# Design review: an antibody Fv against a bacterial four helix bundle protein

A tryptophan on one helix of the target, a bacterial four helix bundle protein, meets both the heavy chain (HC) and the light chain (LC) of the starting antibody Fv. The rest of the site combines further aromatic residues with a cluster of glutamates and a methionine.

Target sequence: MEKNVKKELDTIKQMVLRWQKSYLGWARDDGGNDYLIEEFSEEISMYVSPLVRRLCENDFLTSFEHHEFMDSCYNQLNELHDLIKIKEAETKTKPKGIWA

Starting design: VH: QVQLVESGGGVVRPGRSLRLSCAASGFTFSKHRMNWVRQAPGKGLEWVAYIRRVGNSKYYRDSVKGRFTISRDDSKNTLYLQMNSLRTEDTAVYYCAREVRVFPDGGPPQHAMDVWGLGTTVTVSS VL: DIVMTQSPLSLSVTPGEPASISCRSSQSLVHSDGKTYPDWYLQKPGHSPQLLIYLDSDRASGVPDRFSGSGSGTEYTLKISRVEAEDVGVYYCMQRWGFYITFGQGTKLEIK

Predicted structure:
């Protein structure tokens, strides 16, 4: 993998990581968060995947490197799902405070 | 150029059904979220529903949920709104609107409705 | 539901003078990243709506720089530095929080 291609992939990876953190921050403690997983999945499949596939089609990546990079992106989606479930579970176990 | 053309509006009695279509041209339809937005006579804009690019995920305003179904056929570049159990309150001009991705600094992509159709009129009256 | 309340509902402006339209949300629109994402739309008489401002302050393609958007918290403003005859119409603010989209009730701009 050439140095310029690695730098481009690292830029995409950092962008995906920043997106994941932002979606997590948008998540509500009381649920209704499934749409966030759909938002993130859609951006990976419709925006990231075509960029990386074009690199592979132009011989800048091997097929293995292409699949490995895309797997790492979808792992960020799985992590977001898990982090949201943790956030929701923490709310269910805490006192409601001054709720009626 | 980029174009959205709605059709299928008409005059119907309460309890009947209508199916609206929105024909898209001049862009890659499958890459865009799509909306229905309505405007009652002399009133403001009211969002009705949207549908995602890749999925079957569909979202509705509460007052139409269970009665209206948004759908898309990417092979025909067409958006649909199936409106069942129509009420007088559903009387409006119905617009379809394309979303485009917009990129806030440091945040995940957002969406804006950059292209609107001309509208199709639905009148529900006794 | 987040309610968007516009003021004024109607505005008459002498050509060349500034105009200001306010939009108040029933809840803060500030996300965890510290940013806000309301849009502004213009519906000219007899036309469909058109995108004017997105992401709080960004002008859509072809929108003159005399239009500006700003705001934070629950208060958002559209300003027109010098109103022209072509600016007549109804202005709508819009917010999206999650999947929910709500518009303000509209502000009609007229020329004196």
């Amino acid at each position: 993998m050439e140095k310029n291609v690695k730098k481009e992939l690292d830029t995409i990876k950092q962008m995906v990581l920043r997106w994941q953190k932002s979606y997590l921050g948008w998540a509500r403690d009381d649920g209704g968060n499934d749409y966030l997983i759909e938002e993130f999945s859609e951006e990976i499949s419709m925006y990231v995947s075509p960029l990386v596939r074009r690199l592979c089609e132009n011989d800048f990546l091997t097929s293995f490197e292409h699949h490995e990079f895309m797997d790492s992106c979808y792992n960020q989606l799985n992590e977001l799902h898990d982090l949201i479930k943790i956030k929701e579970a923490e709310t269910k176990t805490k006192p409601k405070g001054i709720w009626a | 150029q980029v174009q959205l053309v709605e059709s299928g509006g008409g005059v119907v009695r309460p309890g009947r059904s209508l199916r609206l279509s929105c024909a898209a041209s001049g862009f890659t339809f499958s890459k865009h979220r799509m909306n229905w937005v309505r405007q009652a006579p002399g009133k403001g804009l009211e969002w009705v529903a949207y549908i995602r690019r890749v999925g079957n995920s569909k979202y509705y305003r509460d007052s139409v949920k269970g009665r209206f179904t948004i759908s898309r056929d990417d092979s025909k570049n067409t958006l649909y709104l199936q409106m069942n159990s129509l009420r007088t309150e559903d009387t409006a001009v119905y617009y379809c609107a394309r979303e485009v991705r917009v990129f806030p600094d440091g945040g995940p992509p957002q969406h804006a409705m950059d292209v609107w159709g001309l509208g199709t009129t639905v009148t529900v009256s006794s | 539901d987040i309610v968007m309340t516009q003021s004024p509902l109607s505005l008459s402006v002498t050509p060349g003078e500034p105009a200001s339209i306010s939009c108040r949300s029933s809840q803060s629109l500030v996300h965890s990243d510290g940013k806000t994402y309301p849009d502004w739309y213009l519906q000219k008489p007899g036309h469909s709506p058109q995108l004017l401002i997105y992401l709080d302050s960004d002008r859509a393609s072809g929108v003159p720089d005399r239009f500006s958007g700003s705001g934070s918290g629950t208060e958002y403003t559209l300003k027109i530095s010098r109103v022209e005859a072509e600016d007549v119409g109804v202005y709508y603010c819009m917010q999206r929080w999650g999947f929910y989209i709500t518009f303000g009730q509209g502000t009609k701009l007229e020329i004196k």

All structures and outcomes here are computed rather than measured, so they may be mistaken. Binder residues carry the prefix HC or LC, and unprefixed residues belong to the target. Numbering is sequential along each chain and follows no antibody scheme.

Round 1. HC Arg53→Tyr scores above the starting design and becomes the running best. In CDR-H2, the arginine forms a salt bridge with Glu42 and lies against Met46. The tyrosine rests on both residues and makes a backbone hydrogen bond to Glu42, while HC Arg101 loses contact with Tyr47. An uncharged residue may be the better fit where the glutamates meet the hydrophobic methionine.

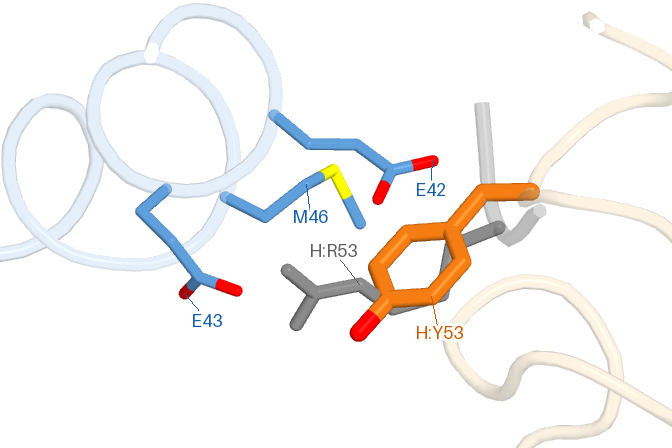
HC Arg53→Tyr, with the old side chain in gray, the new one in orange, and target Glu42, Glu43 and Met46 in blue. Dashes in these pictures mark polar contacts in a single prediction; the text counts only contacts that most of the models share.

Round 2. HC Tyr59→Arg scores level with the running best and is not kept. This CDR-H2 position stays against Tyr35 but gives up its hydrogen bond to Glu38. New hydrogen bonds link HC Tyr50 to Glu39, LC Ser32 to Ser22 and the LC Gly98 backbone to Tyr35, and these may offset that loss.

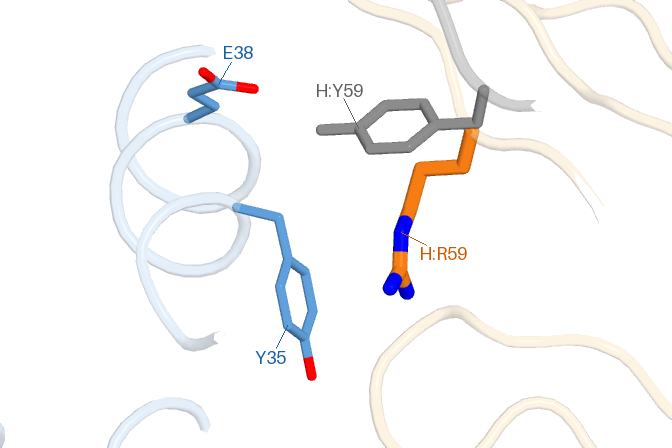
HC Tyr59→Arg beside target Tyr35 and Glu38.

Round 3. HC Arg101→Val, in CDR-H3, brings a predicted loss and is dropped. The arginine lies along Glu43 and pairs with its charge, whereas the valine contacts Tyr47 instead. A small hydrophobic contact appears to be a poor trade for this salt bridge.

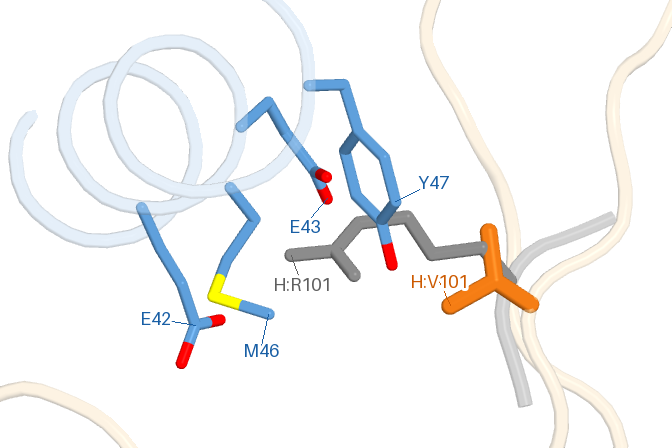
HC Arg101→Val with target Glu42, Glu43, Met46 and Tyr47.

Round 4. HC Tyr53→Trp leaves the prediction about the same, so the tyrosine stays. Tryptophan covers Glu42 and Met46 as the tyrosine does, though without the backbone hydrogen bond. The larger ring finds no new partner and offers no evident advantage.

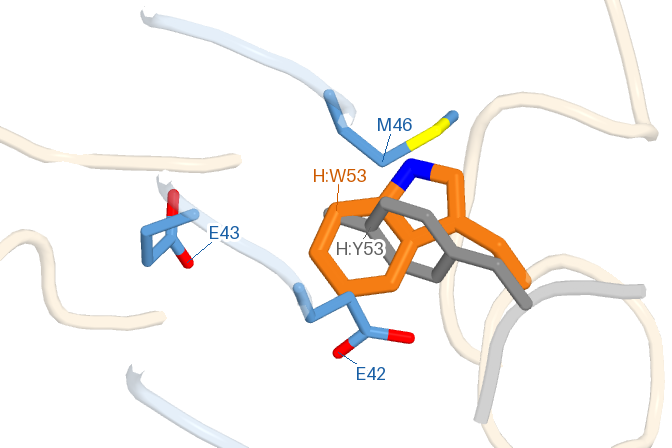
HC Tyr53→Trp next to target Glu42, Glu43 and Met46.

Round 5. HC Ser30→Arg makes no appreciable difference and is set aside. Serine and arginine alike only graze Met46 from this CDR-H1 position. The added positive charge forms no salt bridge, probably because it sits too far from the glutamates.

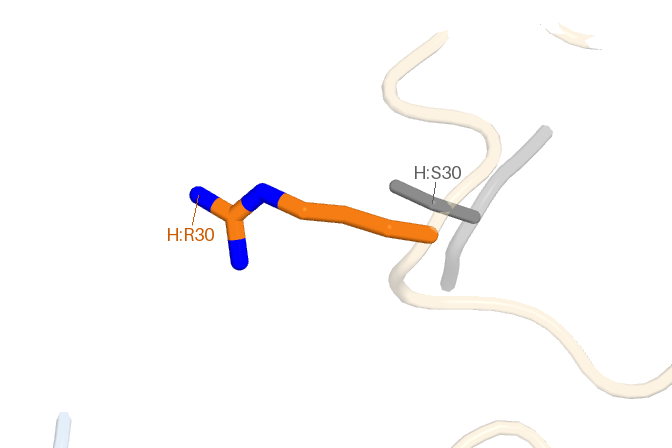
HC Ser30→Arg, with no target residue near enough to be drawn.

Round 6. HC Arg33→Thr scores far below the running best and is discarded. The CDR-H1 arginine forms salt bridges with Glu39 and Glu42, which a short, neutral threonine cannot replace. The variant has no reliable modelled placement on the target, so its contacts cannot be read, but the result suggests that this arginine anchors the Fv on the acidic cluster.

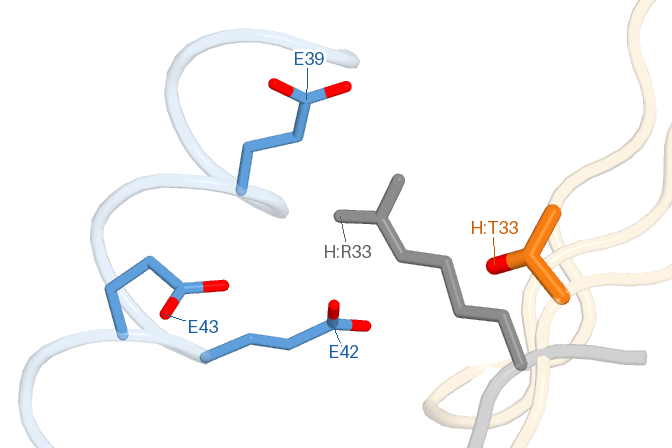
HC Arg33→Thr with target Glu39, Glu42 and Glu43.

Round 7. With HC Tyr53→Glu comes a predicted loss, and the running best stands. The glutamate still touches Met46 but loses both the packing and the backbone hydrogen bond at Glu42. The Fv also shifts: among other changes, HC Tyr59 switches its hydrogen bond from Glu38 to Glu39, and HC Pro108 leaves Tyr23. Repulsion between the new carboxylate and Glu42 is a plausible cause.

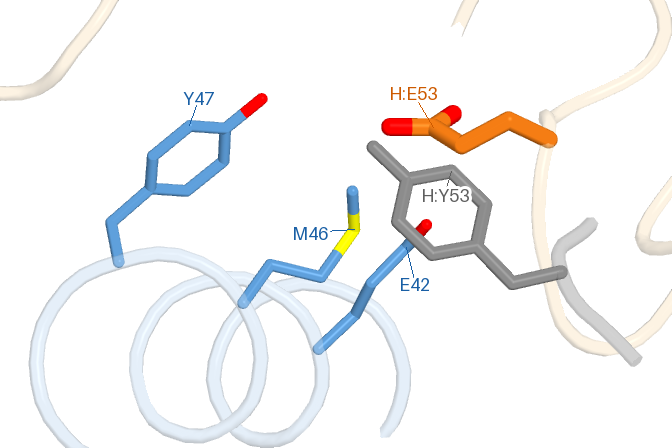
HC Tyr53→Glu near target Glu42, Met46 and Tyr47.

Round 8. HC Tyr59→Asn scores below the running best and is not carried forward. The tyrosine reaches Tyr35 and Glu38, while the shorter asparagine holds no consistent contact with the target. New contacts from HC Arg33 and LC Phe99 do not make up the difference. Since arginine is tolerated here in round 2, reaching Tyr35 seems more important than bonding to Glu38.

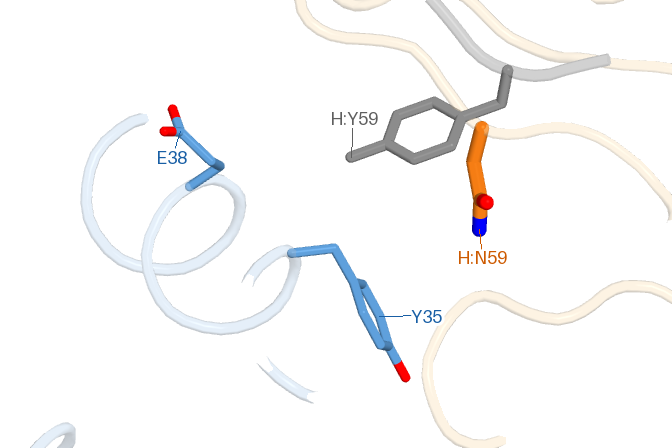
HC Tyr59→Asn with target Tyr35 and Glu38.

Round 9. LC Phe99→Pro gives a predicted gain and joins the running best. Both residues sit against Tyr35 from CDR-L3, so the contacts do not explain the result. Proline restricts the backbone and might hold the loop in a favorable shape, but that is conjecture.

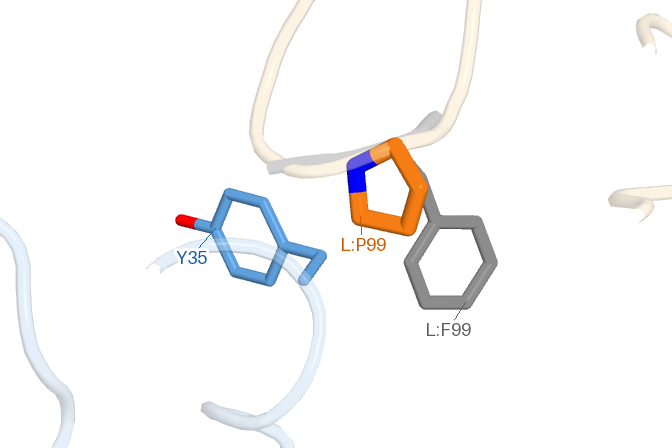
LC Phe99→Pro beside target Tyr35.

Round 10. HC Pro108→Lys and LC Gly98→Phe together score about even with the running best, and neither is kept. The CDR-H3 proline nestles among Trp19, Ser22, Tyr23 and Trp26. Lysine lets go of Trp19 but retains the others, adding a salt bridge to Glu39 and a backbone hydrogen bond to Ser22, while HC Phe103 picks up Trp19. In CDR-L3, where glycine only brushes Tyr35, phenylalanine lies against Gly32 and Tyr35, and LC Pro99 loses its own contact with Tyr35. These exchanges may cancel, though the effect of each mutation alone is unknown.

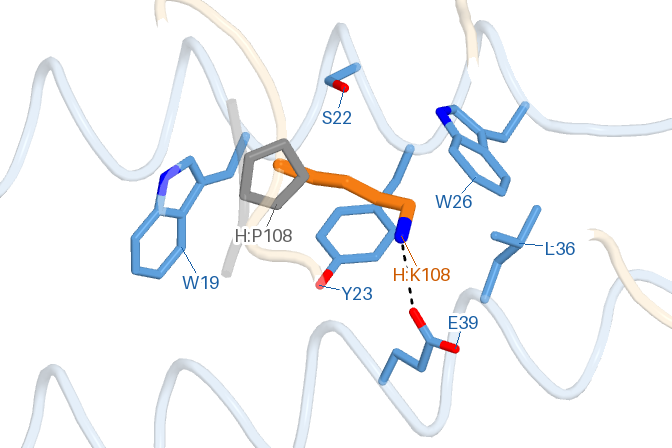
HC Pro108→Lys among target Trp19, Ser22, Tyr23, Trp26, Leu36 and Glu39.

Round 11. HC Pro108→Phe causes a large predicted loss, so the proline remains. Its fit against Trp19, Ser22, Tyr23 and Trp26 gives way to a complex too uncertain to interpret. A bulky, rigid ring may crowd a space that accepts compact proline or flexible lysine, or it may distort the loop.

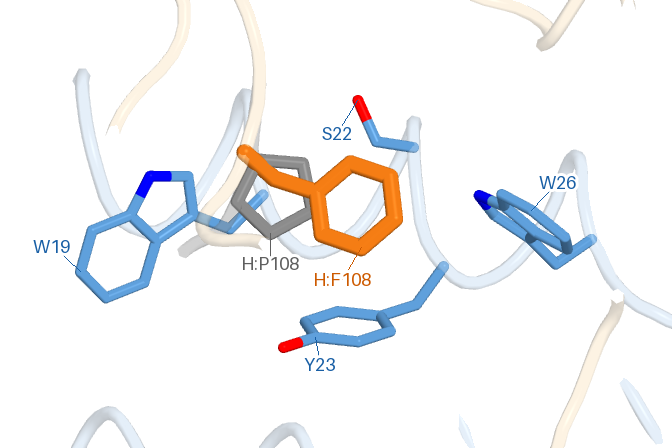
HC Pro108→Phe with target Trp19, Ser22, Tyr23 and Trp26.

Round 12. HC Arg52→Asn is roughly neutral and is not adopted. The CDR-H2 arginine lies across Glu38, Glu39 and Glu42 and forms salt bridges with them, whereas asparagine touches and hydrogen-bonds to Glu42 alone. HC Arg33 also loses its bridge to Glu42, and HC Lys31 leaves Met46. That so much can go at no net cost suggests HC Arg52 contributes less than its contacts imply.

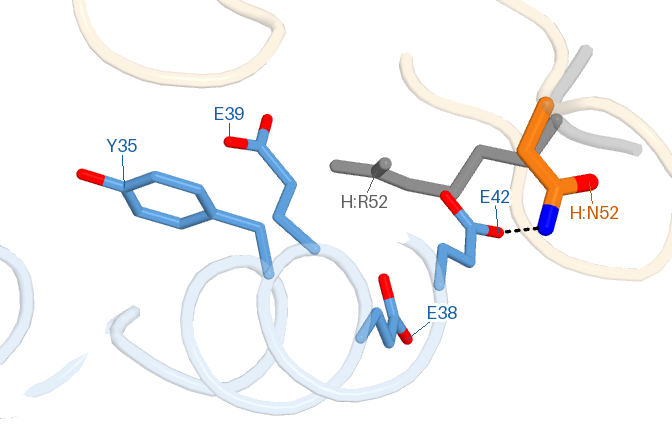
HC Arg52→Asn near target Tyr35, Glu38, Glu39 and Glu42.

Round 13. HC Arg52→Leu scores above the running best and is carried forward. Leucine preserves the packing against Glu38, Glu39 and Glu42 without the salt bridges. HC Arg33 now presses on Glu39 and gains a bridge to Glu43, and HC Tyr50 hydrogen-bonds to Glu39, although HC Tyr59 loses its bond to Glu38. Filling this space seems to matter more than charge: leucine covers more of it than asparagine and avoids burying another cation near HC Arg33.

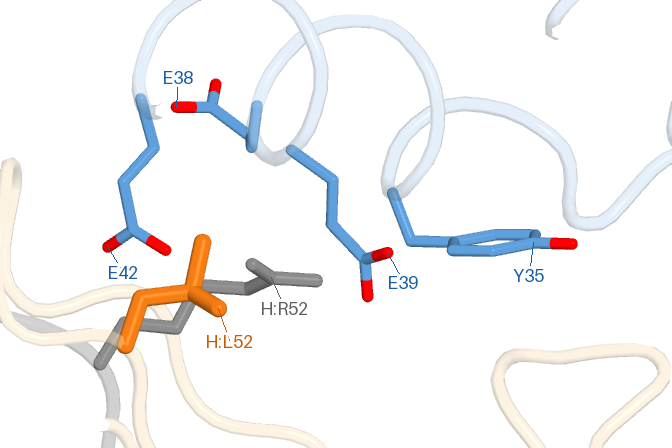
HC Arg52→Leu with target Tyr35, Glu38, Glu39 and Glu42.

Round 14. HC Tyr53→Ala paired with LC Leu29→His yields a predicted gain, and both enter the running best. Alanine keeps the backbone hydrogen bond to Glu42 but sheds the ring's packing, and HC Val54 takes up contact with Met46. In CDR-L1, the histidine skims Trp26 where leucine has no lasting contact. HC Pro108 gains packing on Trp26 and LC Asp33 gains a backbone hydrogen bond to Ser22, while LC His31 loses contacts with Ser22 and Trp26. The ring at HC position 53 looks dispensable in this setting, but neither mutation can be credited alone.

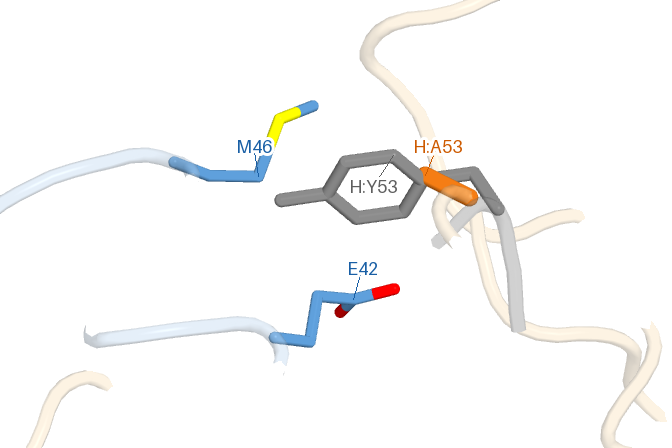
HC Tyr53→Ala beside target Glu42 and Met46.

Round 15. HC Gly106→Arg with LC Thr36→Val produces no clear change, and the pair is left out. The CDR-H3 glycine has only a glancing contact with Arg18, and its replacement finds no stable partner. In CDR-L1, the threonine rests on Trp26, which valine only just reaches. Neither lost contact appears essential.

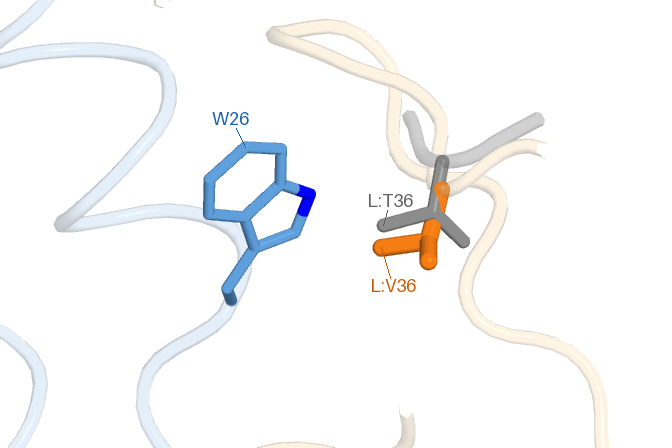
LC Thr36→Val next to target Trp26.

Round 16. HC Gly106→Ser scores on a par with the running best, which keeps its glycine. The faint contact with Arg18 disappears, and serine makes no steady contact in its place. Together with round 15, this suggests that the position contributes little to the interface.

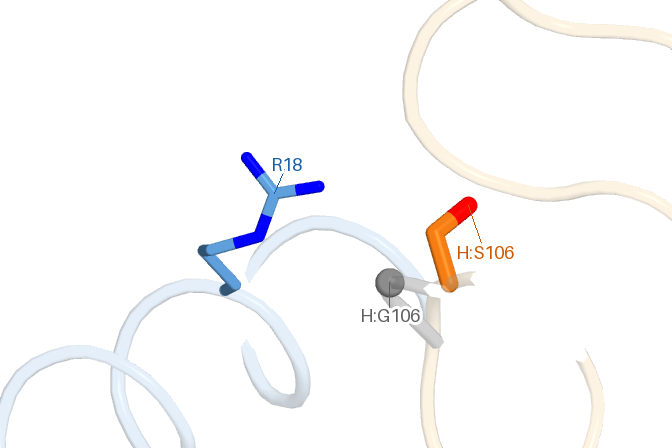
HC Gly106→Ser near target Arg18.

Round 17. HC Pro108→Val combined with LC Gly98→Tyr scores far below the running best and is rejected. Valine stays against Trp19, Tyr23 and Trp26 but loses Ser22. The glycine's backbone bonds to Arg28 and Tyr35; tyrosine keeps only the latter bond and lays its side chain against Trp26, Tyr35 and Glu39. CDR-L1 gains hydrogen bonds, but HC Arg33 and HC Leu52 lose their packing on Glu39, as does HC Ser57 on Glu38. Disturbed packing at the acidic cluster may explain the loss, though either mutation or both could be responsible.

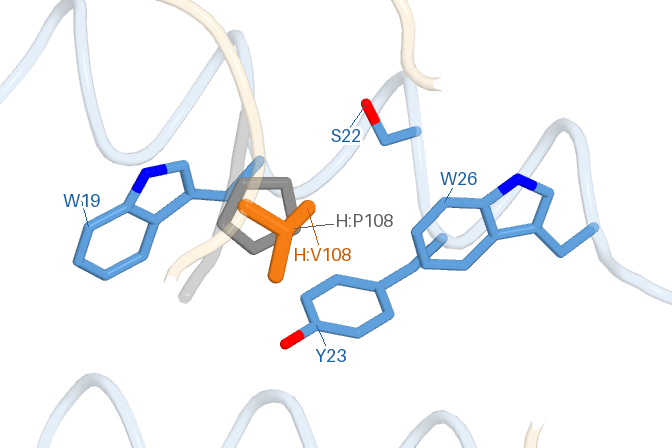
HC Pro108→Val among target Trp19, Ser22, Tyr23 and Trp26.

The best design overall is the one from round 14. It differs from the start by HC Arg52→Leu, HC Arg53→Ala, LC Leu29→His and LC Phe99→Pro. It scores far above the starting design, and its interface is predicted with confidence.

Final design: VH: QVQLVESGGGVVRPGRSLRLSCAASGFTFSKHRMNWVRQAPGKGLEWVAYILAVGNSKYYRDSVKGRFTISRDDSKNTLYLQMNSLRTEDTAVYYCAREVRVFPDGGPPQHAMDVWGLGTTVTVSS VL: DIVMTQSPLSLSVTPGEPASISCRSSQSHVHSDGKTYPDWYLQKPGHSPQLLIYLDSDRASGVPDRFSGSGSGTEYTLKISRVEAEDVGVYYCMQRWGPYITFGQGTKLEIK

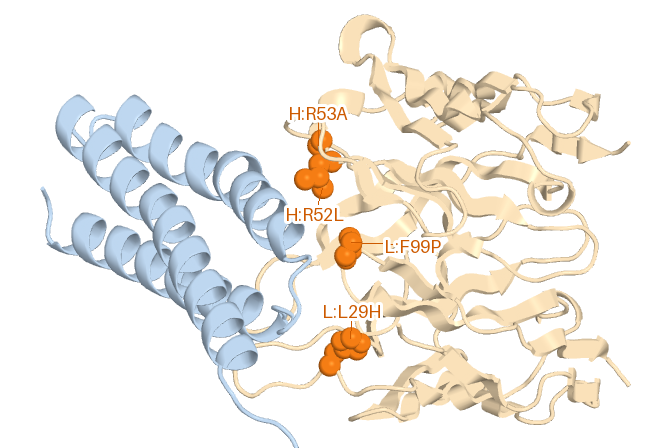
The whole final complex, with the target in pale blue, the binder in pale orange and the side chains that differ from the start as orange spheres.

Against this target, the predictions favor positive charge at specific positions. HC Arg33 pairs with Glu39, Glu42 and Glu43 in the final model, HC Arg101 pairs with Glu42 and Glu43, and a short neutral replacement at either brings a predicted loss. Nearby, uncharged residues score best: leucine at HC position 52 to cover the glutamates, and alanine at HC position 53, where the backbone bonds to Glu42. That alanine is tested only alongside LC His29.

On the aromatic part of the site, the predictions favor compact HC Pro108 against Trp19, Ser22, Tyr23 and Trp26. Around Tyr35, they favor LC Pro99 and a side chain at HC position 59 long enough to reach the ring. Glycine is the cautious choice at LC position 98, where its backbone bonds to Arg28 and Tyr35.

The changes to avoid on this evidence are removing either anchoring arginine, placing an acid at HC position 53, shortening HC position 59, and replacing HC Pro108 with phenylalanine or with valine alongside LC Tyr98. Extra arginines on the rim, at HC positions 30 and 106, show no predicted benefit.